Designing a minibinder against archaeal ribosomal protein L7Ae

The site on the archaeal 50S ribosomal protein L7Ae poses a problem of mixed chemistry. Its helices present a small patch of methionine, histidine and leucine among glutamates and lysines, so a binder has to cover nonpolar surface while accommodating charges of both signs. All structures and binding outcomes described here are computed predictions rather than measurements.

Target sequence: MAEISKEIVDKIYEAIEVAKATGRIKKGSNEVTKAIEKGMAKLVAIAKNVNPPEITMHIPLLSKEKDVLCVEVPSKEELGAAAGISVGTASIAIVEEGEAKNIVKEIIKKLKE

Starting binder, 78 residues: NDEENLRNAVIYIRAAAQFFSSARQNGGDEEDKRFARLRARRAKKYIKNPDLLRQVARAARRLFPDGEFEDVVRILRQ

The binder starts with two helices against the site. On helix 1, Ile11, Tyr12 and Ala15 gather around target His58. On helix 2, Phe35 rests against target Asn30 and Lys34, while Arg39, Arg42, Lys45 and Tyr46 face target Glu37 and Glu65. Each candidate is built on the best design so far.

1. Arg41Gly, on helix 2, comes out far ahead of the starting design in the prediction and is carried forward. Neither arginine nor glycine makes a lasting contact with the target here, so the contacts do not explain the gain.

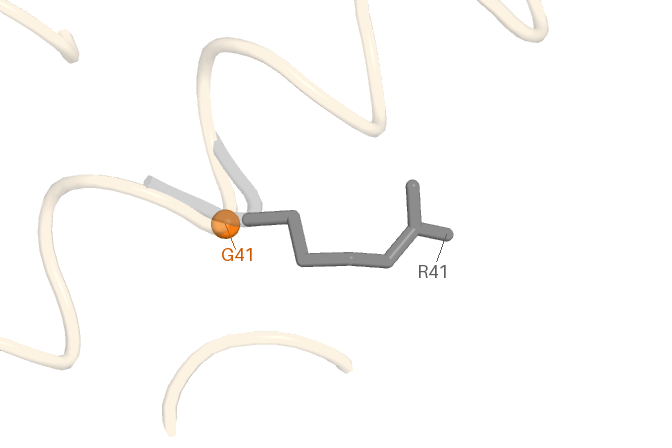
Arg41Gly has no target residue near enough to draw; close-ups show the old side chain in gray, the new in orange and target residues in blue. Here and below, any dashes link polar atoms that lie close in one sampled model; some don't hold up in repeat predictions, and the text doesn't count them.

2. Ile11Lys, on helix 1, is expected to reduce affinity sharply and is dropped. The isoleucine lies against target Met57, His58 and Leu61, whereas the lysine variant cannot be placed reliably. Burying a charge in this largely nonpolar patch is the likely cost.

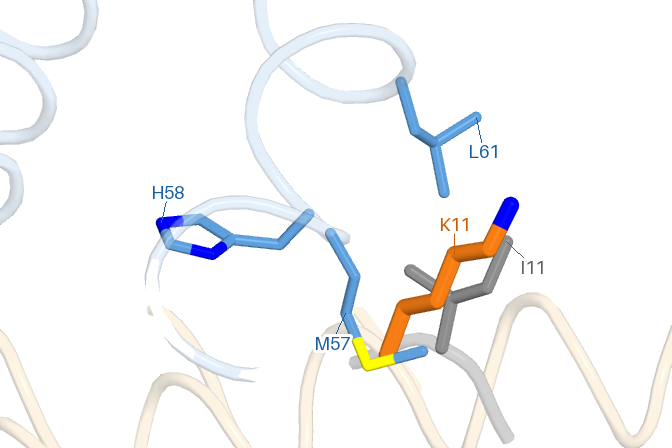
Ile11Lys is shown with target Met57, His58 and Leu61.

3. Gln18Arg, Gly41Arg and Arg42Lys together score far below the best design so far. Gln18 had touched target Glu54 and Ile55, and Arg42 had formed a salt bridge with target Glu37; now no convincing binding mode emerges. Undoing Arg41Gly may account for much of the loss, but the three effects cannot be separated.

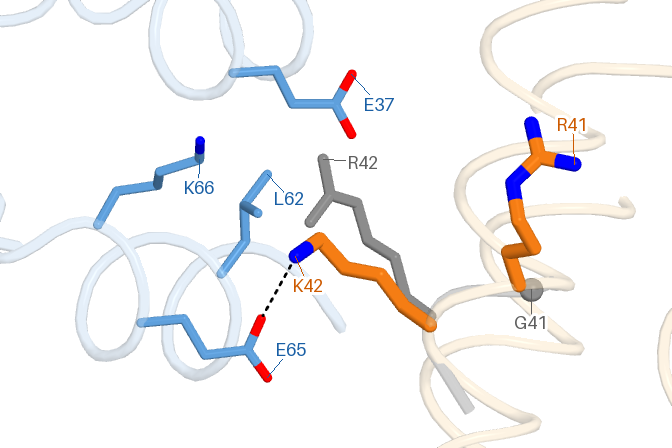
Arg42Lys and Gly41Arg appear with target Glu37, Leu62, Glu65 and Lys66.

4. Ile11Thr is expected to enhance affinity and joins Gly41 in the design. Threonine meets the same target residues as isoleucine: Met57, His58 and Leu61. Unlike lysine, it stays uncharged and branched near the backbone, which may preserve the fit, though the unchanged contacts leave its advantage unexplained.

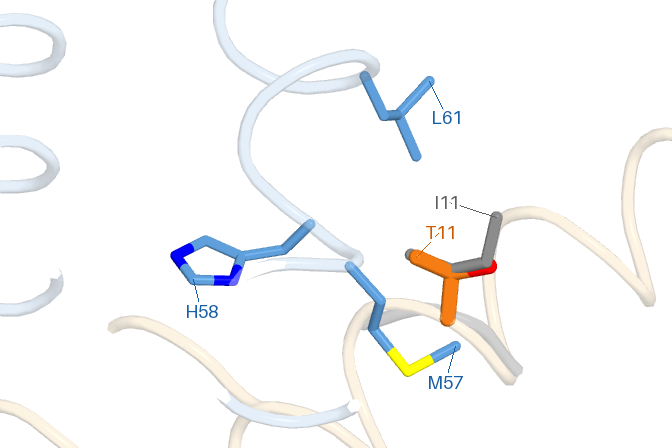
Ile11Thr is drawn beside target Met57, His58 and Leu61.

5. With Tyr12Arg, on helix 1, the candidate falls far behind in the prediction. The tyrosine lies against target His58, Leu61 and Glu65 and hydrogen bonds to both Glu65 and the Leu62 backbone. Arginine could in principle pair with the glutamate, yet the complex becomes uncertain, suggesting that charge cannot replace the ring and its hydroxyl.

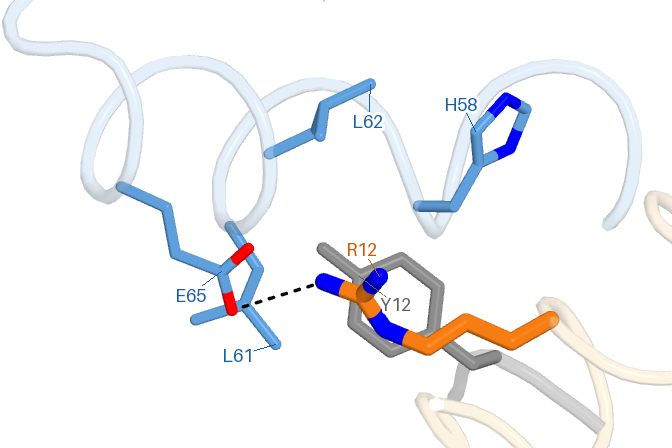
Target His58, Leu61, Leu62 and Glu65 accompany Tyr12Arg.

6. The combination of Tyr12Trp, Phe35Ser and Arg39Met scores below the best design so far. Tryptophan still covers target His58 and Leu61 but loses both tyrosine hydrogen bonds. Serine only grazes target Lys34, and methionine keeps target Thr33 while giving up the salt bridge to Glu37. Elsewhere, binder Asn8 and Thr11 leave target Leu61. Any of these losses could contribute.

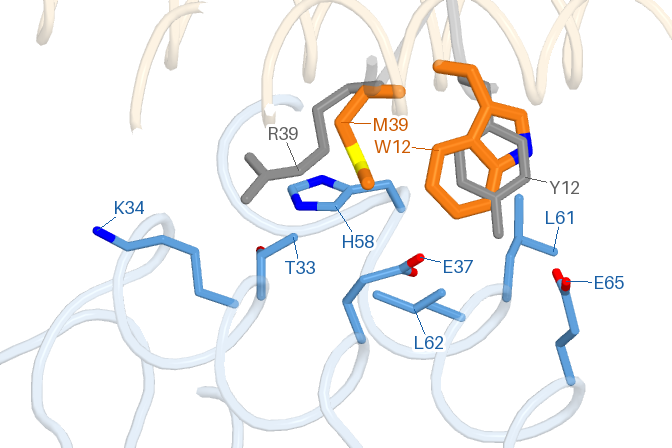
Tyr12Trp and Arg39Met are shown among target residues including Thr33, Glu37, His58 and Glu65.

7. Phe35Lys, on helix 2, brings a large drop in predicted affinity. The phenylalanine had rested on target Lys34, and the variant has no dependable placement. A lysine probably sets like charges together where an aromatic face could lie along the hydrocarbon part of the target side chain.

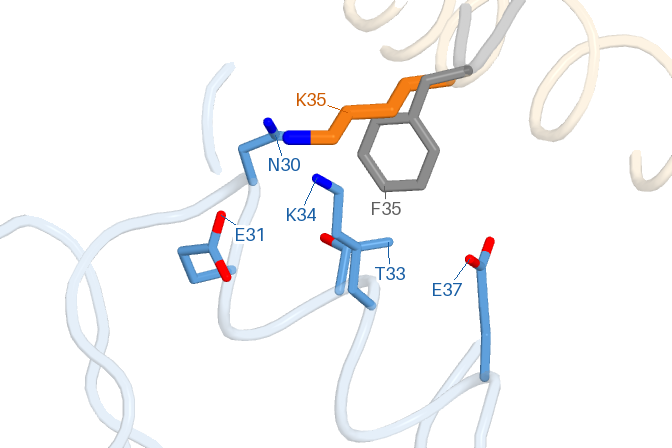
Phe35Lys is laid onto the earlier design's pose, with target Asn30, Glu31, Thr33, Lys34 and Glu37.

8. Tyr46Leu, further along helix 2, comes out far behind in the prediction. Tyrosine had contacted target Leu61 and Glu65 and hydrogen bonded to the latter; with leucine, the binding geometry is unresolved. Leucine has no donor to offer a carboxylate, a plausible reason for the loss.

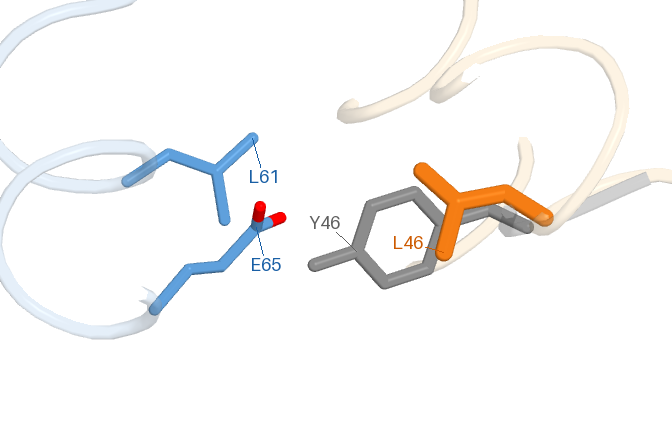
Tyr46Leu appears beside target Leu61 and Glu65.

9. Glu31Lys, Phe35Leu and Lys45Thr, all on helix 2, score far below the best design so far. Of the original residues, Phe35 had leaned on target Lys34, Lys45 had only brushed target Glu65, and Glu31 had no stable partner. Losing the ring is a reasonable suspect, but with three mutations and no trustworthy complex the cause stays open.

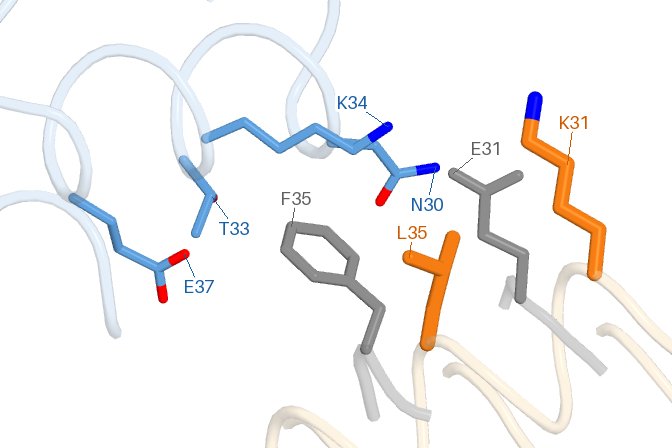
Phe35Leu and Glu31Lys are drawn with target Asn30, Thr33, Lys34 and Glu37.

10. Asn8Phe, early in helix 1, is expected to reduce affinity greatly. The asparagine sits against target Leu61, and the phenylalanine variant finds no well-defined position on the target. Although leucine is a natural partner for a nonpolar group, there may be too little room for a ring.

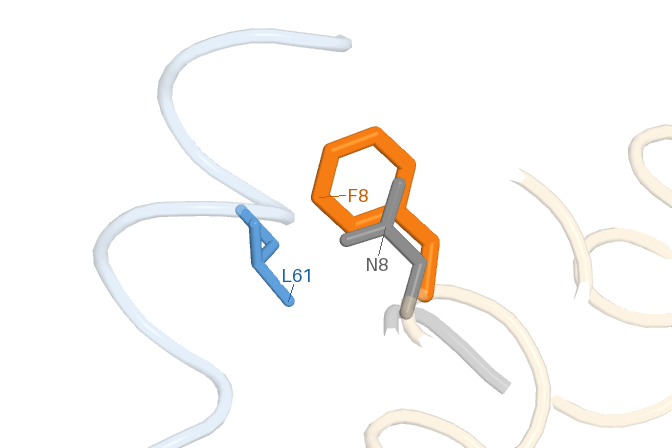
Asn8Phe is shown with target Leu61.

11. Arg39Met, Arg42Tyr and Phe64Leu come out ahead in the prediction, and all three are kept. Both arginine salt bridges to target Glu37 disappear, but Tyr42 hydrogen bonds to that glutamate and retains contact with target Leu62. It also hydrogen bonds to target Lys66, where arginine had placed a like charge. Met39 stays on target Thr33, binder Phe19 gains contacts with target Thr33 and Lys34, and Leu64, in a loop, has no regular partner. Relieved repulsion and broader packing may both help, though no single mutation can be credited.

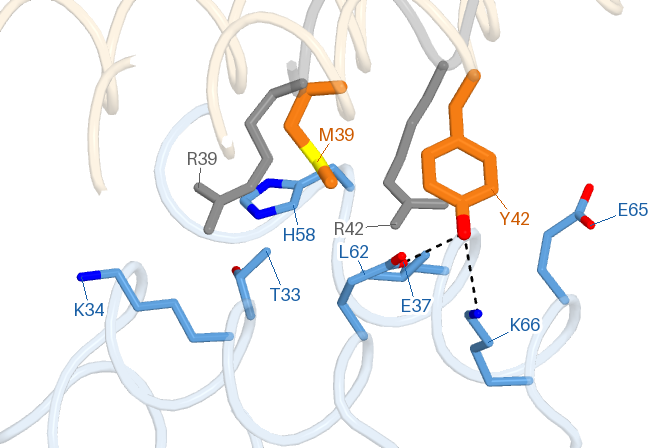
Arg42Tyr and Arg39Met appear among target residues including Thr33, Glu37, Leu62 and Lys66.

12. Phe35Asp scores below the new best design so far. By now the ring spans target Lys34, Glu37 and Lys38, while aspartate reaches only Lys34, forming a salt bridge. One charge pair seems to be worth less here than broad contact across three side chains.

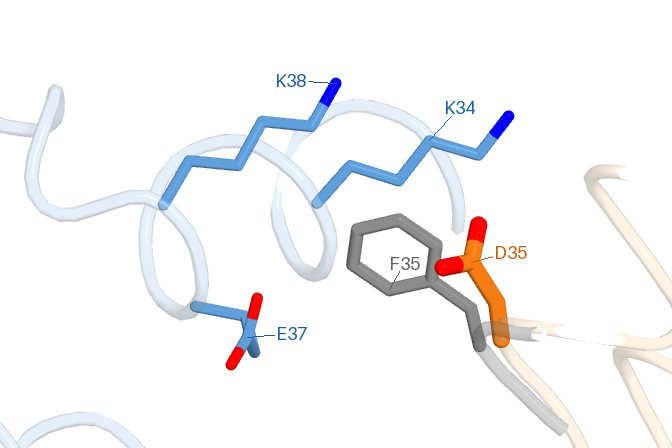
Target Lys34, Glu37 and Lys38 are drawn with Phe35Asp.

13. Glu31Arg leaves predicted affinity about the same and is not adopted. The binder's glutamate now forms salt bridges with target Lys34 and Lys38, whereas arginine makes no persistent contact. These bridges apparently add little, perhaps because water competes well for the charges.

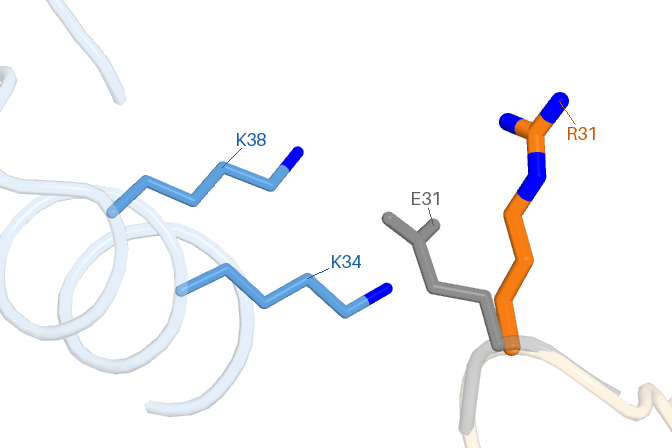
Glu31Arg is shown with target Lys34 and Lys38.

14. Together, Arg14His, Leu38Ile and Arg77Glu are expected to enhance affinity, and they are carried forward. On helix 1, His14 touches target Met57 as well as Glu54, the arginine's only remaining partner. Ile38, on helix 2, meets target Glu37 as leucine did, and position 77, on helix 4, has no consistent contact before or after. Binder Tyr42 loses its hydrogen bond to target Lys66. The added Met57 contact could explain the gain, but its effect is not isolated.

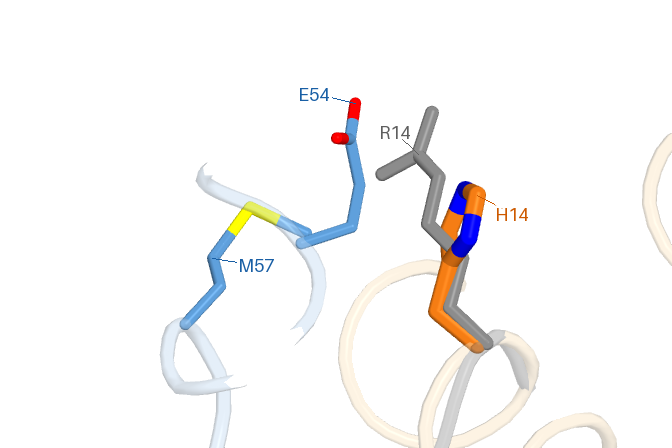
Arg14His appears with target Glu54 and Met57.

15. Tyr42Arg falls behind in the prediction, so tyrosine stays. Arginine makes salt bridges with target Glu37 and Glu65 and still touches Leu62, but it again brings a positive charge near target Lys66. Binder Gln18 also loses its packing and hydrogen bond with target Ile55. In this setting, those costs seem to outweigh the bridges.

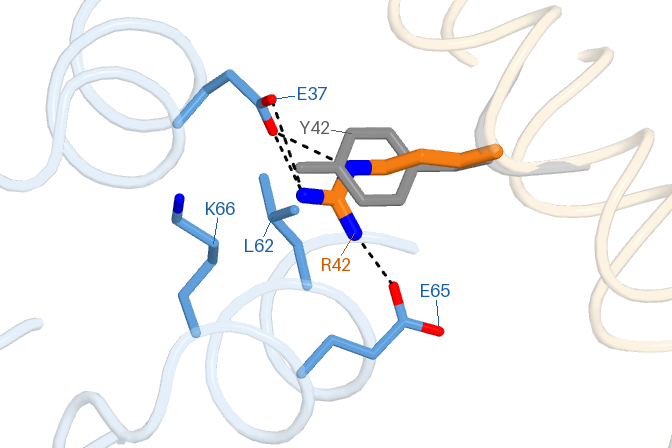
Tyr42Arg is drawn with target Glu37, Leu62, Glu65 and Lys66.

16. Tyr46His scores about level with the best design so far, which is retained. Histidine gives up the packing against target Glu65 but preserves the hydrogen bond. Set beside the leucine result, this suggests that a ring able to donate a hydrogen bond is enough here.

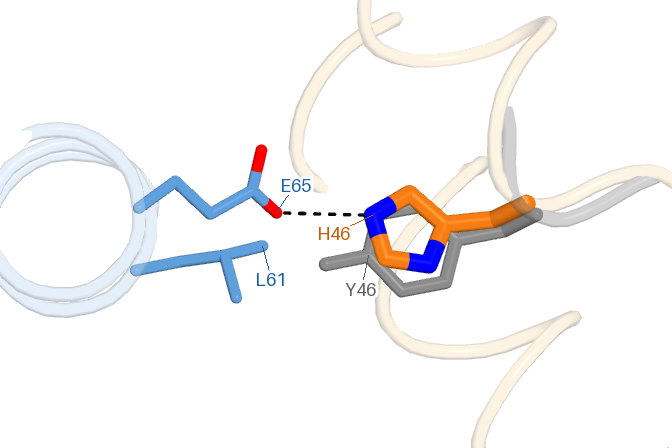
Target Leu61 and Glu65 accompany Tyr46His.

17. Glu31Asp makes essentially no difference to the prediction, and glutamate remains. The shorter acid keeps the salt bridge to target Lys34 and loses the one to Lys38. As with arginine, the design appears insensitive to the charge pairs at this position.

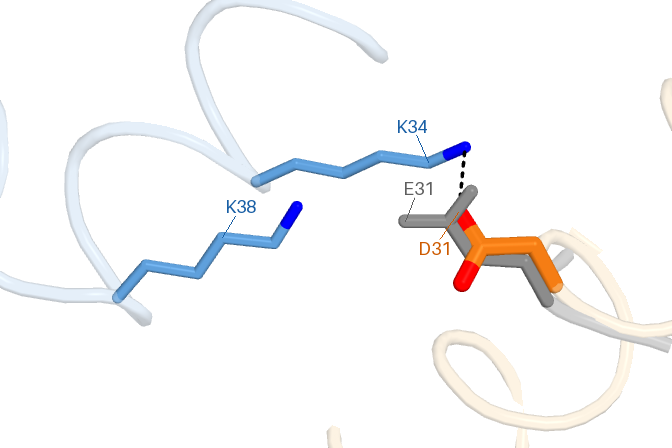
Glu31Asp appears beside target Lys34 and Lys38.

18. Phe19Leu, Met39Gln and Tyr46Met are expected to reduce affinity and are set aside. Leu19 keeps target Asn30 and Lys34 but loses Thr33, while Gln39 adds a hydrogen bond to target Glu37. Met46 makes no sustained contact, and binder Tyr12 also lets go of target Glu65. Leaving that glutamate without either tyrosine may matter, although the mutations are not tested separately.

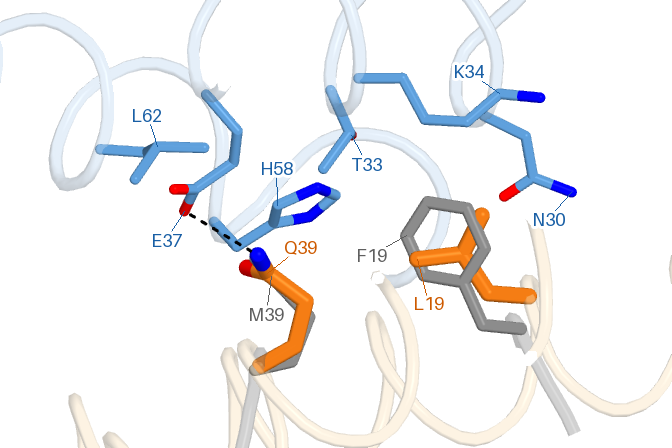
Phe19Leu and Met39Gln are shown with target residues including Asn30, Thr33, Lys34 and Glu37.

19. His14Arg, Tyr42Arg and Lys45Arg come out roughly even with the best design so far and do not replace it. Arg14 keeps target Glu54 but loses Met57, and Arg45 loses the lysine's faint contact with target Glu65. Arg42 again bridges target Glu37 and Glu65 close to Lys66. Since Tyr42Arg alone scores lower, its cost seems to depend on the surrounding sequence, in a way the contacts do not explain.

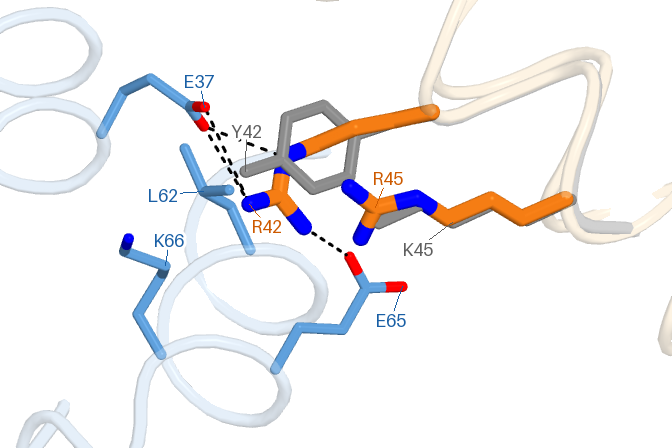
Tyr42Arg and Lys45Arg are drawn with target Glu37, Leu62, Glu65 and Lys66.

The best design overall is candidate 14, which scores far above the start and has a confidently predicted interface. It carries Ile11Thr, Arg14His, Leu38Ile, Arg39Met, Arg41Gly, Arg42Tyr, Phe64Leu and Arg77Glu.

Final binder sequence: NDEENLRNAVTYIHAAAQFFSSARQNGGDEEDKRFARIMAGYAKKYIKNPDLLRQVARAARRLLPDGEFEDVVRILEQ

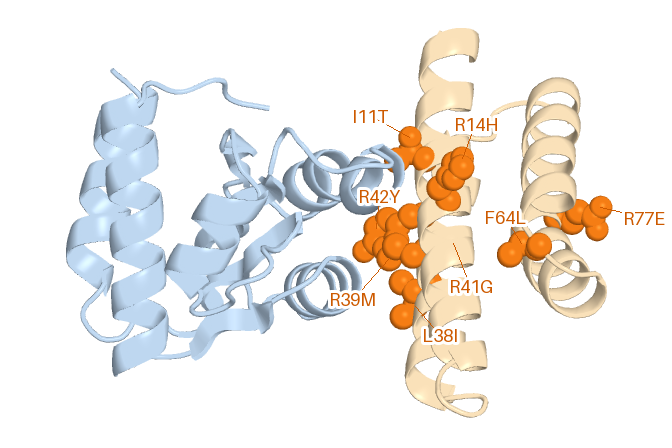
The whole final complex shows the target in pale blue and the binder in pale orange, with side chains that differ from the start as orange spheres.

On helix 1, the predictions favor compact, uncharged side chains against target Met57, His58 and Leu61: threonine at binder position 11 and asparagine rather than phenylalanine at 8. Beside them, Tyr12 combines ring packing with hydrogen bonds to target Glu65 and the Leu62 backbone. Binder His14, Gln18 and Phe19 extend the interface, though none is tested alone.

On helix 2, they favor phenylalanine at 35, lying across target Lys34, Glu37 and Lys38, and tyrosine or histidine at 46 to hydrogen bond with target Glu65. Tyrosine at 42 engages target Glu37 without adding positive charge near Lys66, although arginine is tolerated in one combination. Glycine is strongly preferred to arginine at 41 for reasons the contacts do not reveal, and binder position 31 accepts either charge. The changes to avoid are positive charge at 11, 12 or 35, a bulky ring at 8, a purely nonpolar side chain at 46, and trading the broad aromatic contact at 35 for a salt bridge.